# Reading a Nanobody Interface, Mutation by Mutation

Target, an anti-sigma factor antagonist from Micrococcales (possibly one domain of it): MNLDVSTREVGDVTVVAIAGEVDVFSAPALRDEMNRVIAEGRTRLVADLTDVPFLDSTGLGVLVGRLKAVRQQQGELRLVIASDRLLRNFSITGLDKVFRIYPTADKALADLS

Starting nanobody and first reference, numbered sequentially along the chain: QVQLVQSGGGLVQAGGSLRLSCAASVRISSLLSIGWYRQAPGKQRELVADIILGIYYNYADSGKGRFTISRDNAKNTVYLQMNRLKPEDTAVYYCHAMYYSGGWKDAWGQGTQVTVSS

Structure prediction before any mutation:
Amino acid sequence: MNLDVSTREVGDVTVVAIAGEVDVFSAPALRDEMNRVIAEGRTRLVADLTDVPFLDSTGLGVLVGRLKAVRQQQGELRLVIASDRLLRNFSITGLDKVFRIYPTADKALADLS
Amino acid sequence: QVQLVQSGGGLVQAGGSLRLSCAASVRISSLLSIGWYRQAPGKQRELVADIILGIYYNYADSGKGRFTISRDNAKNTVYLQMNRLKPEDTAVYYCHAMYYSGGWKDAWGQGTQVTVSS
């Protein structure tokens, strides 16, 4: 049940690193931490899901909600996903067309140059 | 293109209730999100409540416990029930939908004034 969410700054981009399972119990913590980052004016985001072994439909809803929030402030939200299982979740829901998804944080950050 | 047509709103005394309606030109299930924003004079537009992926119901803290978003799928309509209204709820309320069609798209309703007198 433990979810670890940490942040680091790379220029004007904030990388939100997420580790652990995202489910109905932990998704509020992810939402709240991302809301805090956005409220501080940090709206160019990379959500790094490399260490997320499981992401349910509640977690998908949080990510769509955060995308919506940053778009309202002319920002962006990019995802880092290396897991074939997680990529399949996005493909099944059509969310792979909605999000910019990268295999590594380095690739997500390189598009910011 | 998705079109949103709002109804409801008006003047009400503090402590009163209003229900806003928003009819979409498409099925609610085809939208990534649909919900309500509000904008008071001199303030930024802020989220009030929305439904994401047809199943996740979210509420801003300012209205939590007083406001309820709901839907009638047969009518392609979402509602915002606002109870125990306060003067600080005075704003123009906008229905908003987000959907994907060759890119991200947004649809906005025309807006409706809600005025809460003390």

Every structure and every verdict here is computed, a forecast of interface quality that no experiment has tested.

## 1. Y56W

Q: Tyr56 sits in CDR2 of the nanobody, where its ring rests on the target's Thr58 and Gly61. The mutation swaps it for tryptophan, which is aromatic too but larger. Does the site accept the bigger ring?

A: The model expects a large loss, so the reference stays as it is. No reliable placement emerges for Trp56, and the old contacts can't be assumed to survive. A likely reason is size: the double ring may be too bulky for a spot beside a glycine.

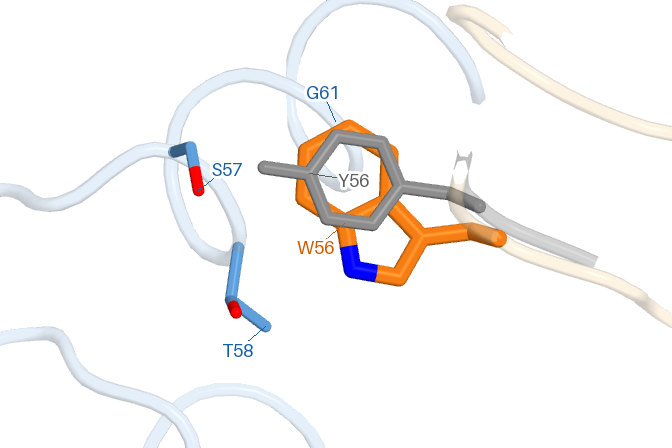
Close-up of Y56W, with the old side chain in gray, the new one in orange and the target's Ser57, Thr58 and Gly61 in blue. Here and below, any dashes link polar atoms that lie close in one sampled model; the text follows the consensus of the predictions, so the two can differ.

## 2. H96G + W104R

Q: Both mutations fall in CDR3. His96 makes only marginal contact with the target's Lys68. Trp104 does much more, covering the target's Leu67, Arg71 and Val98 and hydrogen-bonding to the backbone of Val98. What happens when glycine and arginine take their places?

A: This mutant is far less likely to bind, by the model, and is set aside. Neither new residue is placed with confidence. Arg104 would bring positive charge close to the target's Arg71, a plausible source of repulsion, but this pair alone can't show which mutation does the harm.

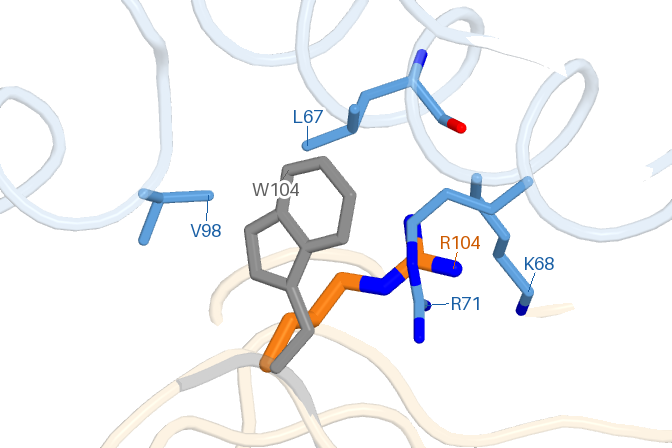
Close-up of W104R, laid onto the earlier design's pose, with the target's Leu67, Lys68, Arg71 and Val98.

## 3. W104D

Q: Here Trp104 changes alone, to aspartate. The reference tryptophan lies over the target's Leu67, Arg71 and Val98 and hydrogen-bonds to the Val98 backbone. Can a small acidic residue next to an arginine make up for a lost aromatic ring?

A: Not according to the prediction, which shows a plain loss; the reference is unchanged. Asp104 still touches the target's Arg71 but no longer reaches Leu67 or Val98, while the binder's His96 now leans on Lys68. The short, charged side chain probably can't replace the greasy surface that tryptophan offers.

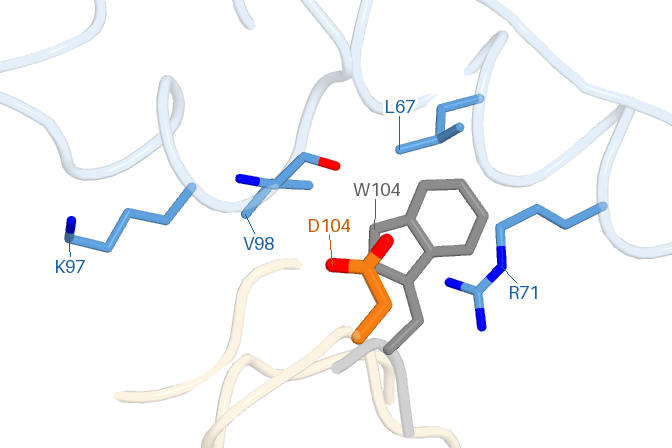
Close-up of W104D, with the target's Leu67, Arg71, Lys97 and Val98.

## 4. L53F

Q: Leu53, in CDR2, nestles against the target's Leu60. Phenylalanine is also hydrophobic, but it is larger and flat. Is one greasy side chain as good as another here?

A: The mutation is expected to hurt, by a plain margin, and leucine is kept. The model can't settle on a position for Phe53. Since hydrophobic character is preserved, the difference may lie in the size and shape of the ring.

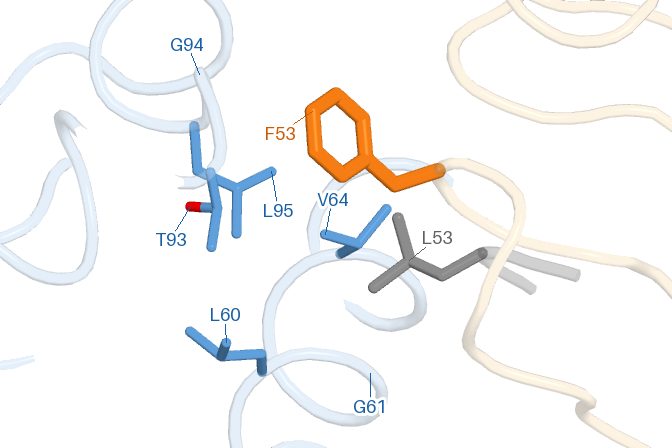
Close-up of L53F, with the target's Leu60, Gly61, Val64, Thr93, Gly94 and Leu95.

## 5. I52W

Q: Ile52, another CDR2 residue, fits against the target's Gly61 and Val64. Does tryptophan, with far more surface to offer, improve on it?

A: A large predicted loss follows, and the reference keeps its isoleucine. Trp52 has no dependable placement in the model. Gly61 and Val64 are small residues, and the space that suits isoleucine is probably too tight for a double ring.

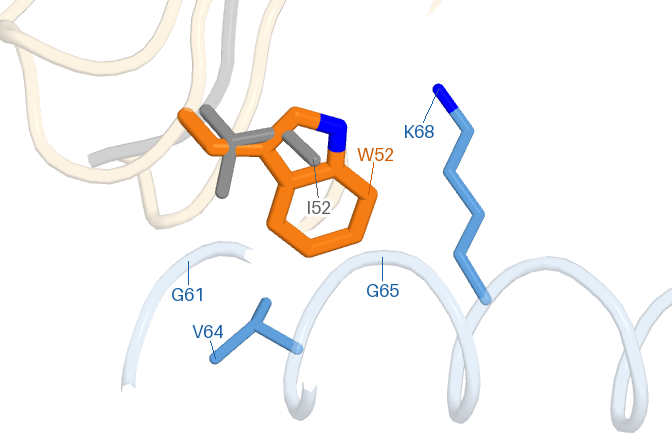
Close-up of I52W, with the target's Gly61, Val64, Gly65 and Lys68.

## 6. Y100F

Q: Tyr100 in CDR3 lies on the target's Lys97 and Val98, and its side chain hydrogen-bonds to the backbone of Lys97. Phenylalanine keeps the ring but loses the hydroxyl. How much is that hydroxyl worth?

A: Very little, it seems: the two designs come out about level, and the mutation is not carried forward. Phe100 still covers Lys97 and Val98 without the hydrogen bond. Elsewhere, the binder's Tyr37 gains a hydrogen bond to Lys68 while Trp104 loses the one to the Val98 backbone. The retained ring contact may explain the near tie.

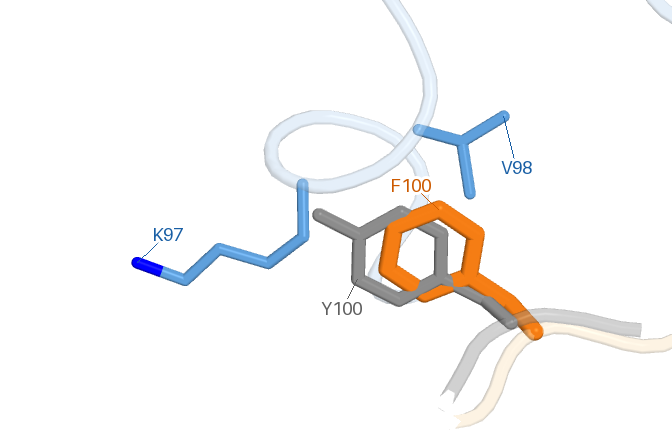
Close-up of Y100F, with the target's Lys97 and Val98.

## 7. S33T

Q: Ser33, in CDR1, hydrogen-bonds to the target's Lys68. Threonine has a hydroxyl as well, plus one extra methyl group. Is that a safe exchange?

A: The model predicts a large loss, so serine remains in the reference. Thr33 can't be placed with any certainty. Because the hydroxyl is still available, the added bulk is the more likely problem.

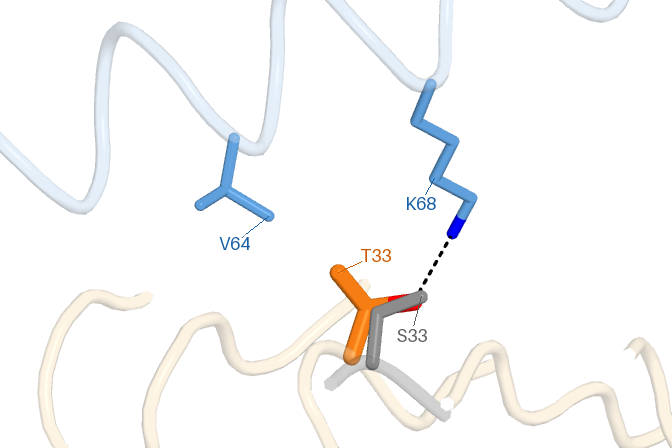
Close-up of S33T, with the target's Val64 and Lys68.

## 8. S33N

Q: The same serine, with the same hydrogen bond to the target's Lys68, now becomes asparagine. This side chain is polar and can hydrogen-bond, but it is longer than serine. Does it fare differently from threonine?

A: It does not; the mutant is far less likely to bind, by the model, and the reference stands. Again the new residue has no trustworthy position. Asparagine and threonine are both polar and both larger than serine, which fits the idea that room is scarce here.

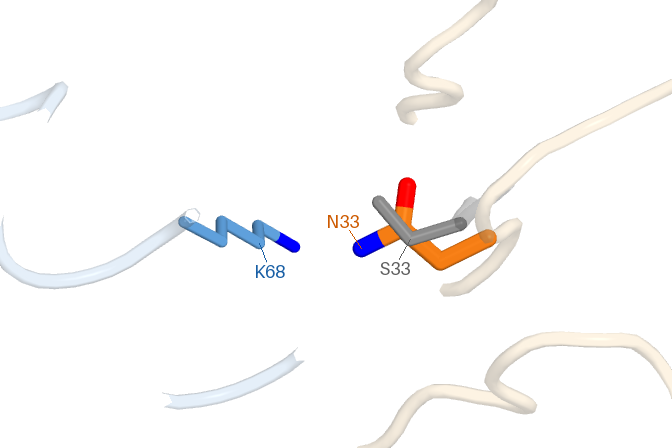
Close-up of S33N, with the target's Lys68.

## 9. D106L

Q: Asp106 in CDR3 forms a salt bridge with the target's Arg71. Leucine is of similar size but carries no charge. What does the interface lose?

A: A great deal, in the prediction: the loss is large and the aspartate stays. No firm pose is found for Leu106. Leucine can't pair with the positive charge of Arg71, and that is the simplest explanation.

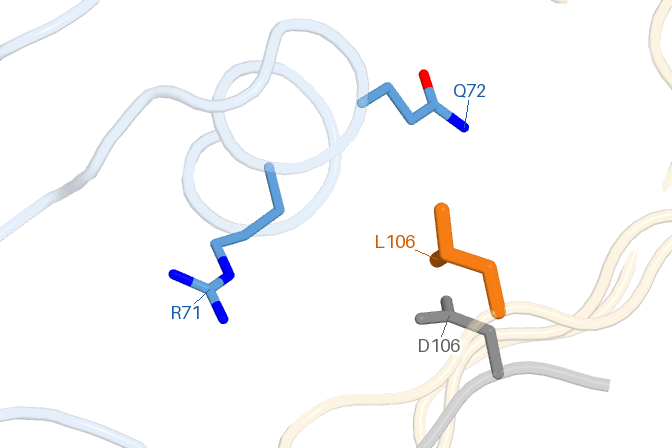
Close-up of D106L, with the target's Arg71 and Gln72.

## 10. L32I + G102R

Q: Leu32 in CDR1 rests against the target's Val98. Gly102 in CDR3 has no lasting contact with the target. The mutant carries isoleucine at the first position and arginine at the second. Is either change felt?

A: Together they bring a plain predicted loss, and neither enters the reference. Both new side chains are left without a clear placement. Isoleucine branches differently from leucine, and arginine adds positive charge near a target surface already rich in it, but the two effects can't be separated.

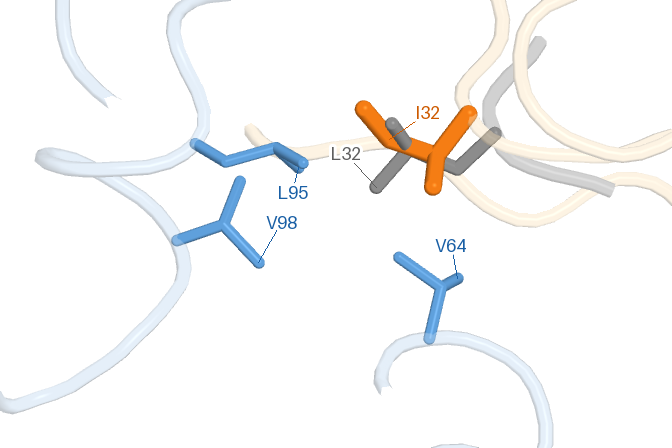
Close-up of L32I, with the target's Val64, Leu95 and Val98.

## 11. W104Y

Q: Trp104 is still in the reference, covering the target's Leu67, Arg71 and Val98 and hydrogen-bonding to the Val98 backbone. Tyrosine is a smaller aromatic residue with a hydroxyl. Can it do the same job?

A: The mutant shows a large predicted gain and becomes the new reference. Tyr104 touches the same three residues and makes the same kind of hydrogen bond to the Val98 backbone. The contact pattern is therefore unchanged and doesn't explain the size of the gain; a better fit for the smaller ring is only a possibility.

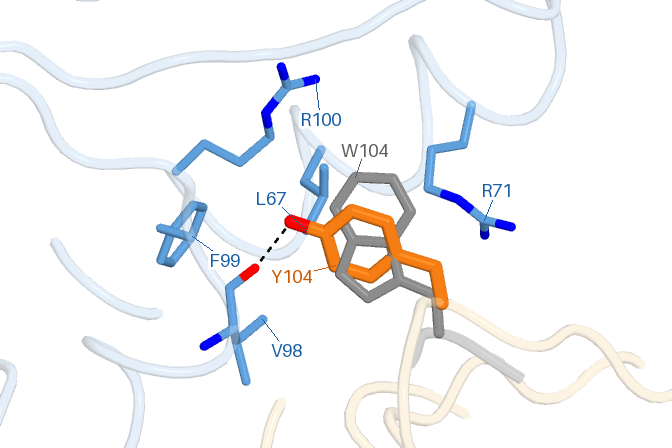
Close-up of W104Y, with the target's Leu67, Arg71, Val98, Phe99 and Arg100.

## 12. L53F + Y100W

Q: In the current reference, Leu53 contacts the target's Leu60, Val64 and Leu95. Tyr100 lies on Lys97 and Val98 and hydrogen-bonds to the Lys97 backbone. Do larger aromatic residues at both positions strengthen the interface?

A: Quite the reverse is predicted, with a large loss, and the reference is kept. Phe53 still meets Leu60 and Leu95 but drops Val64. Trp100 still covers Lys97 and Val98 but lacks the hydrogen bond. L53F also hurts when tried alone, so it may contribute here, though the share due to Y100W is unknown.

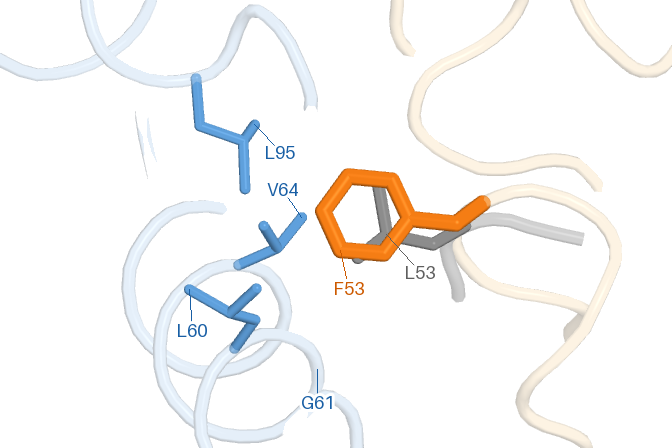
Close-up of L53F, with the target's Leu60, Gly61, Val64 and Leu95.

## 13. Y56F + M98R

Q: Tyr56 now hydrogen-bonds to the target's Ser57 and to the backbone of Ser57 and Thr58, while touching Ser57, Thr58 and Gly61. In CDR3, Met98 covers the target's Lys68 and Arg71. The mutations remove the tyrosine's hydroxyl and turn the methionine into arginine. What follows?

A: Binding is far less likely, by the model, and both original residues stay. Neither replacement has a convincing pose. Phe56 can't make the side-chain hydrogen bonds, and Arg98 would set positive charge against Lys68 and Arg71; either could be to blame, or both.

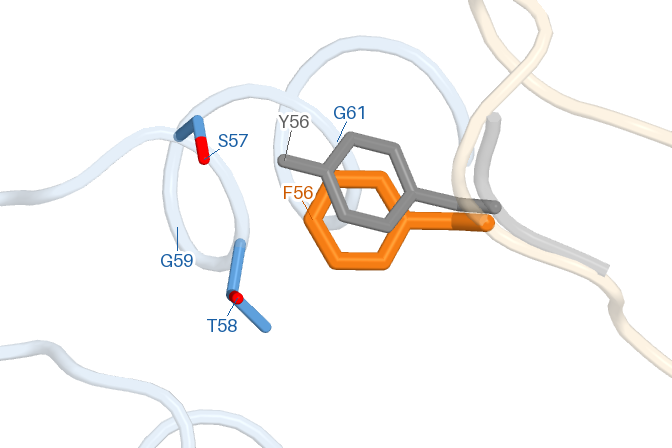
Close-up of Y56F, laid onto the earlier design's pose, with the target's Ser57, Thr58, Gly59 and Gly61.

## 14. Y104R

Q: Tyr104 covers the target's Leu67, Arg71 and Val98 and hydrogen-bonds to the Val98 backbone. Arginine is long and flexible, and here it is the only change. Can it hold this position?

A: A large loss is predicted, so tyrosine remains. The model offers no credible position for Arg104. This result shows that arginine at 104 is harmful without any help from a second mutation, probably because its positive charge sits poorly beside Arg71.

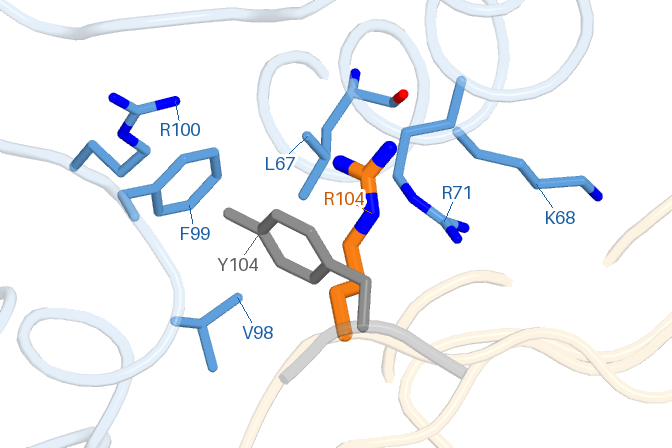
Close-up of Y104R, laid onto the earlier design's pose, with the target's Leu67, Lys68, Arg71, Val98, Phe99 and Arg100.

## 15. M98L

Q: Met98 lies along the target's Lys68 and Arg71. Leucine is also hydrophobic but has a shorter side chain. Does the length matter?

A: The model says it does: the mutation is expected to hurt, by a plain margin, and methionine is retained. Leu98 keeps its contact with Lys68 but loses Arg71. Shorter reach is a reasonable explanation.

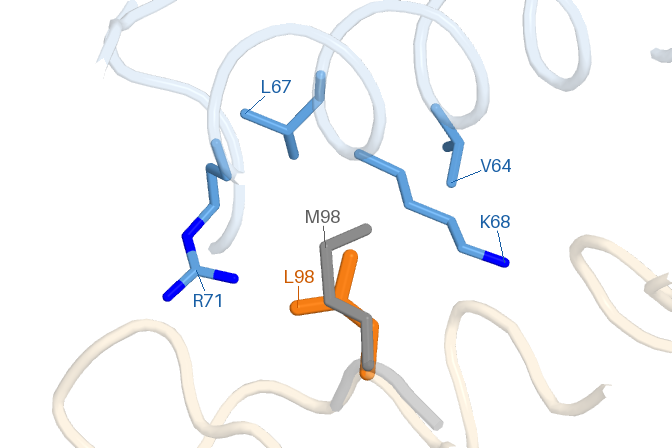
Close-up of M98L, with the target's Val64, Leu67, Lys68 and Arg71.

## 16. N58D

Q: Asn58 in CDR2 makes no steady contact with the target. Aspartate is almost the same size but negatively charged. Is that enough to change anything?

A: Yes, a plain predicted gain, and Asp58 joins the reference. It forms salt bridges with the target's Arg31 and Arg66, an attraction that neutral asparagine can't provide. Around it, the binder's Ile55 now touches Ser57, the backbone of Tyr59 hydrogen-bonds to Arg31, and Tyr56 gains Val62 while giving up its contacts with Ser57.

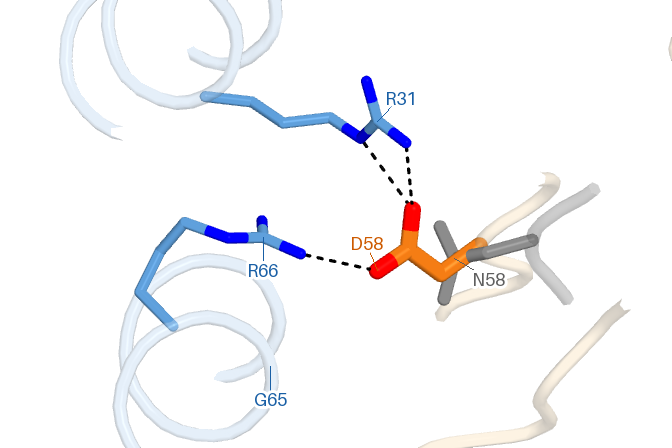
Close-up of N58D, with the target's Arg31, Gly65 and Arg66.

## 17. G54E + I55S

Q: These neighbors are in CDR2. Gly54 has no steady contact with the target, while Ile55 rests on Ser57. The mutant has glutamate and serine instead. Does giving up a hydrophobic contact cost anything?

A: The pair brings a plain predicted gain, and both mutations are carried forward. Yet neither Glu54 nor Ser55 holds a steady contact, and the only new one is between the binder's His96 and the target's Lys68. The contacts don't account for the gain, nor do they show which mutation matters.

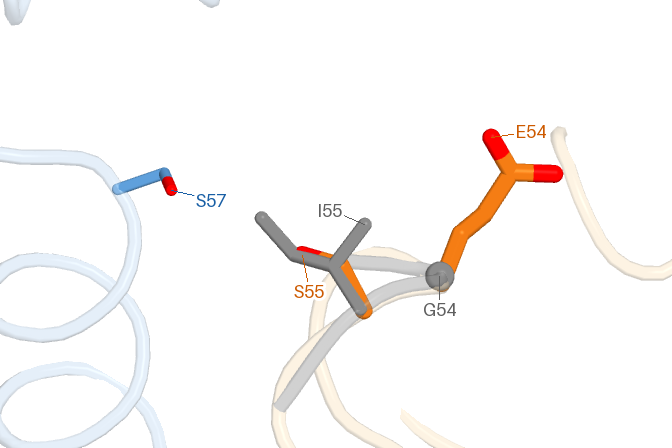
Close-up of I55S and G54E, with the target's Ser57.

## 18. Y100R

Q: Tyr100 lies on the target's Lys97 and Val98 and hydrogen-bonds to the Lys97 backbone. Arginine would bring positive charge close to a lysine. Is this another poor place for it?

A: The model favors the mutant by a plain margin, and it becomes the reference. Arg100 leaves its old partners and hydrogen-bonds to the backbone of the target's Thr93, perhaps helped by its long, polar side chain. Meanwhile Ser33 now also touches Lys68, the backbone of the binder's Arg45 hydrogen-bonds to Gln72, and Tyr104 hydrogen-bonds to Arg71. In exchange, Tyr37 loses its contact with Lys68, Leu53 loses Val64, and His96 loses a hydrogen bond to Lys68.

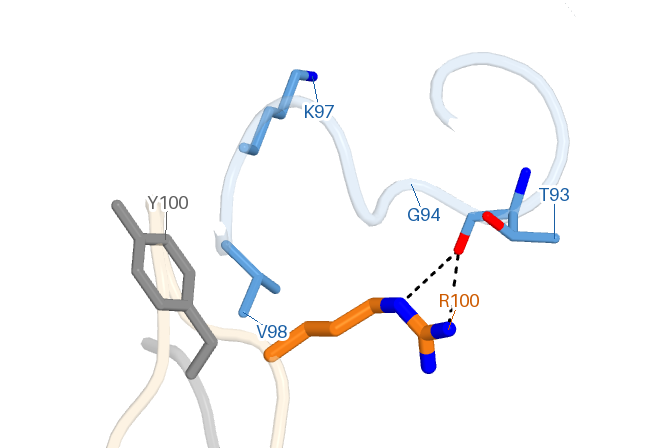
Close-up of Y100R, with the target's Thr93, Gly94, Lys97 and Val98.

## 19. S33Y

Q: Ser33 both hydrogen-bonds to the target's Lys68 and rests against it. Tyrosine keeps a hydroxyl but adds a whole ring. Does the extra surface help?

A: A large loss is predicted, and serine stays. Tyr33 still touches Lys68, but the hydrogen bond is gone. The binder's Leu32 gains Val64 and Tyr37 gains Lys68, while Met98 loses Lys68. As with threonine and asparagine, the larger side chain seems to be a poor fit.

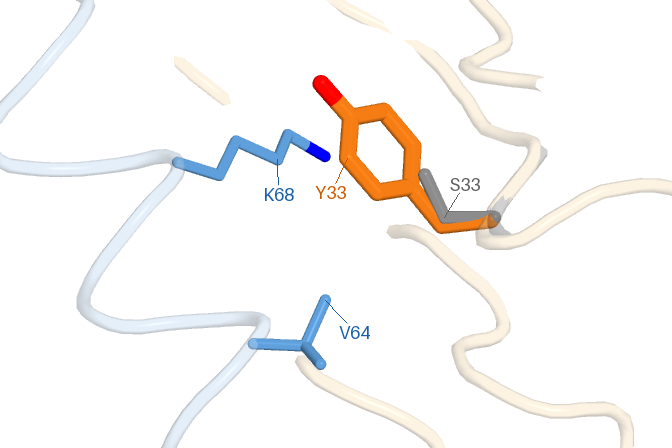
Close-up of S33Y, with the target's Val64 and Lys68.

## The final design

The best design is the reference left after S33Y is rejected. It combines W104Y, N58D, G54E, I55S and Y100R, and the model gives it a large predicted gain over the start, with a confidently predicted interface.

Final nanobody: QVQLVQSGGGLVQAGGSLRLSCAASVRISSLLSIGWYRQAPGKQRELVADIILESYYDYADSGKGRFTISRDNAKNTVYLQMNRLKPEDTAVYYCHAMYRSGGYKDAWGQGTQVTVSS

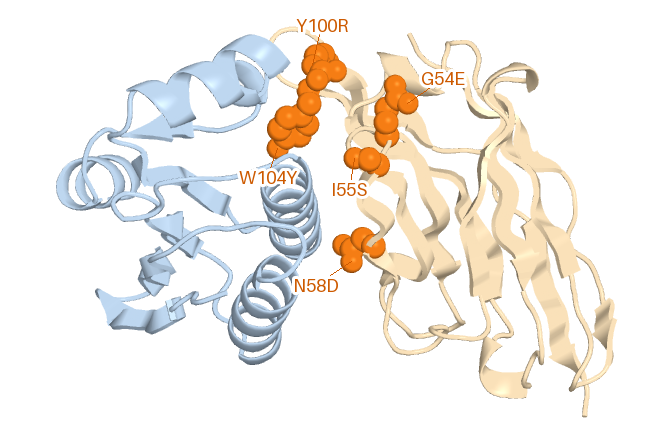
The whole final complex, with the target in pale blue, the binder in pale orange and the side chains that differ from the start as orange spheres.

## What this target wants from a binder

The target offers a basic surface broken by small hydrophobic patches, and the predictions favor a binder that answers both. Acidic side chains suit the arginines and lysine: Asp106 pairs with Arg71, Asp58 with Arg31 and Arg66, and Asp50 with Lys68, though position 50 is never varied.

Among the hydrophobic contacts, the predictions favor Ile52 and Leu53 at their present size, since a larger aromatic hurts at each. Met98 does better than the shorter leucine. Position 104 calls for an aromatic residue, with tyrosine ahead of tryptophan; aspartate and arginine both fail there. Tyr56 is best left alone: tryptophan hurts, and phenylalanine fails in company with M98R.

Position 33 favors small, polar serine over threonine, asparagine or tyrosine. Position 100 is more forgiving, with phenylalanine about equal to tyrosine and arginine better than it; tryptophan is tried only alongside L53F. So arginine is not ruled out everywhere, but it is a poor choice beside Arg71 at position 104. The benefit of G54E with I55S remains unexplained, and the loss from L32I with G102R can't be assigned to either one.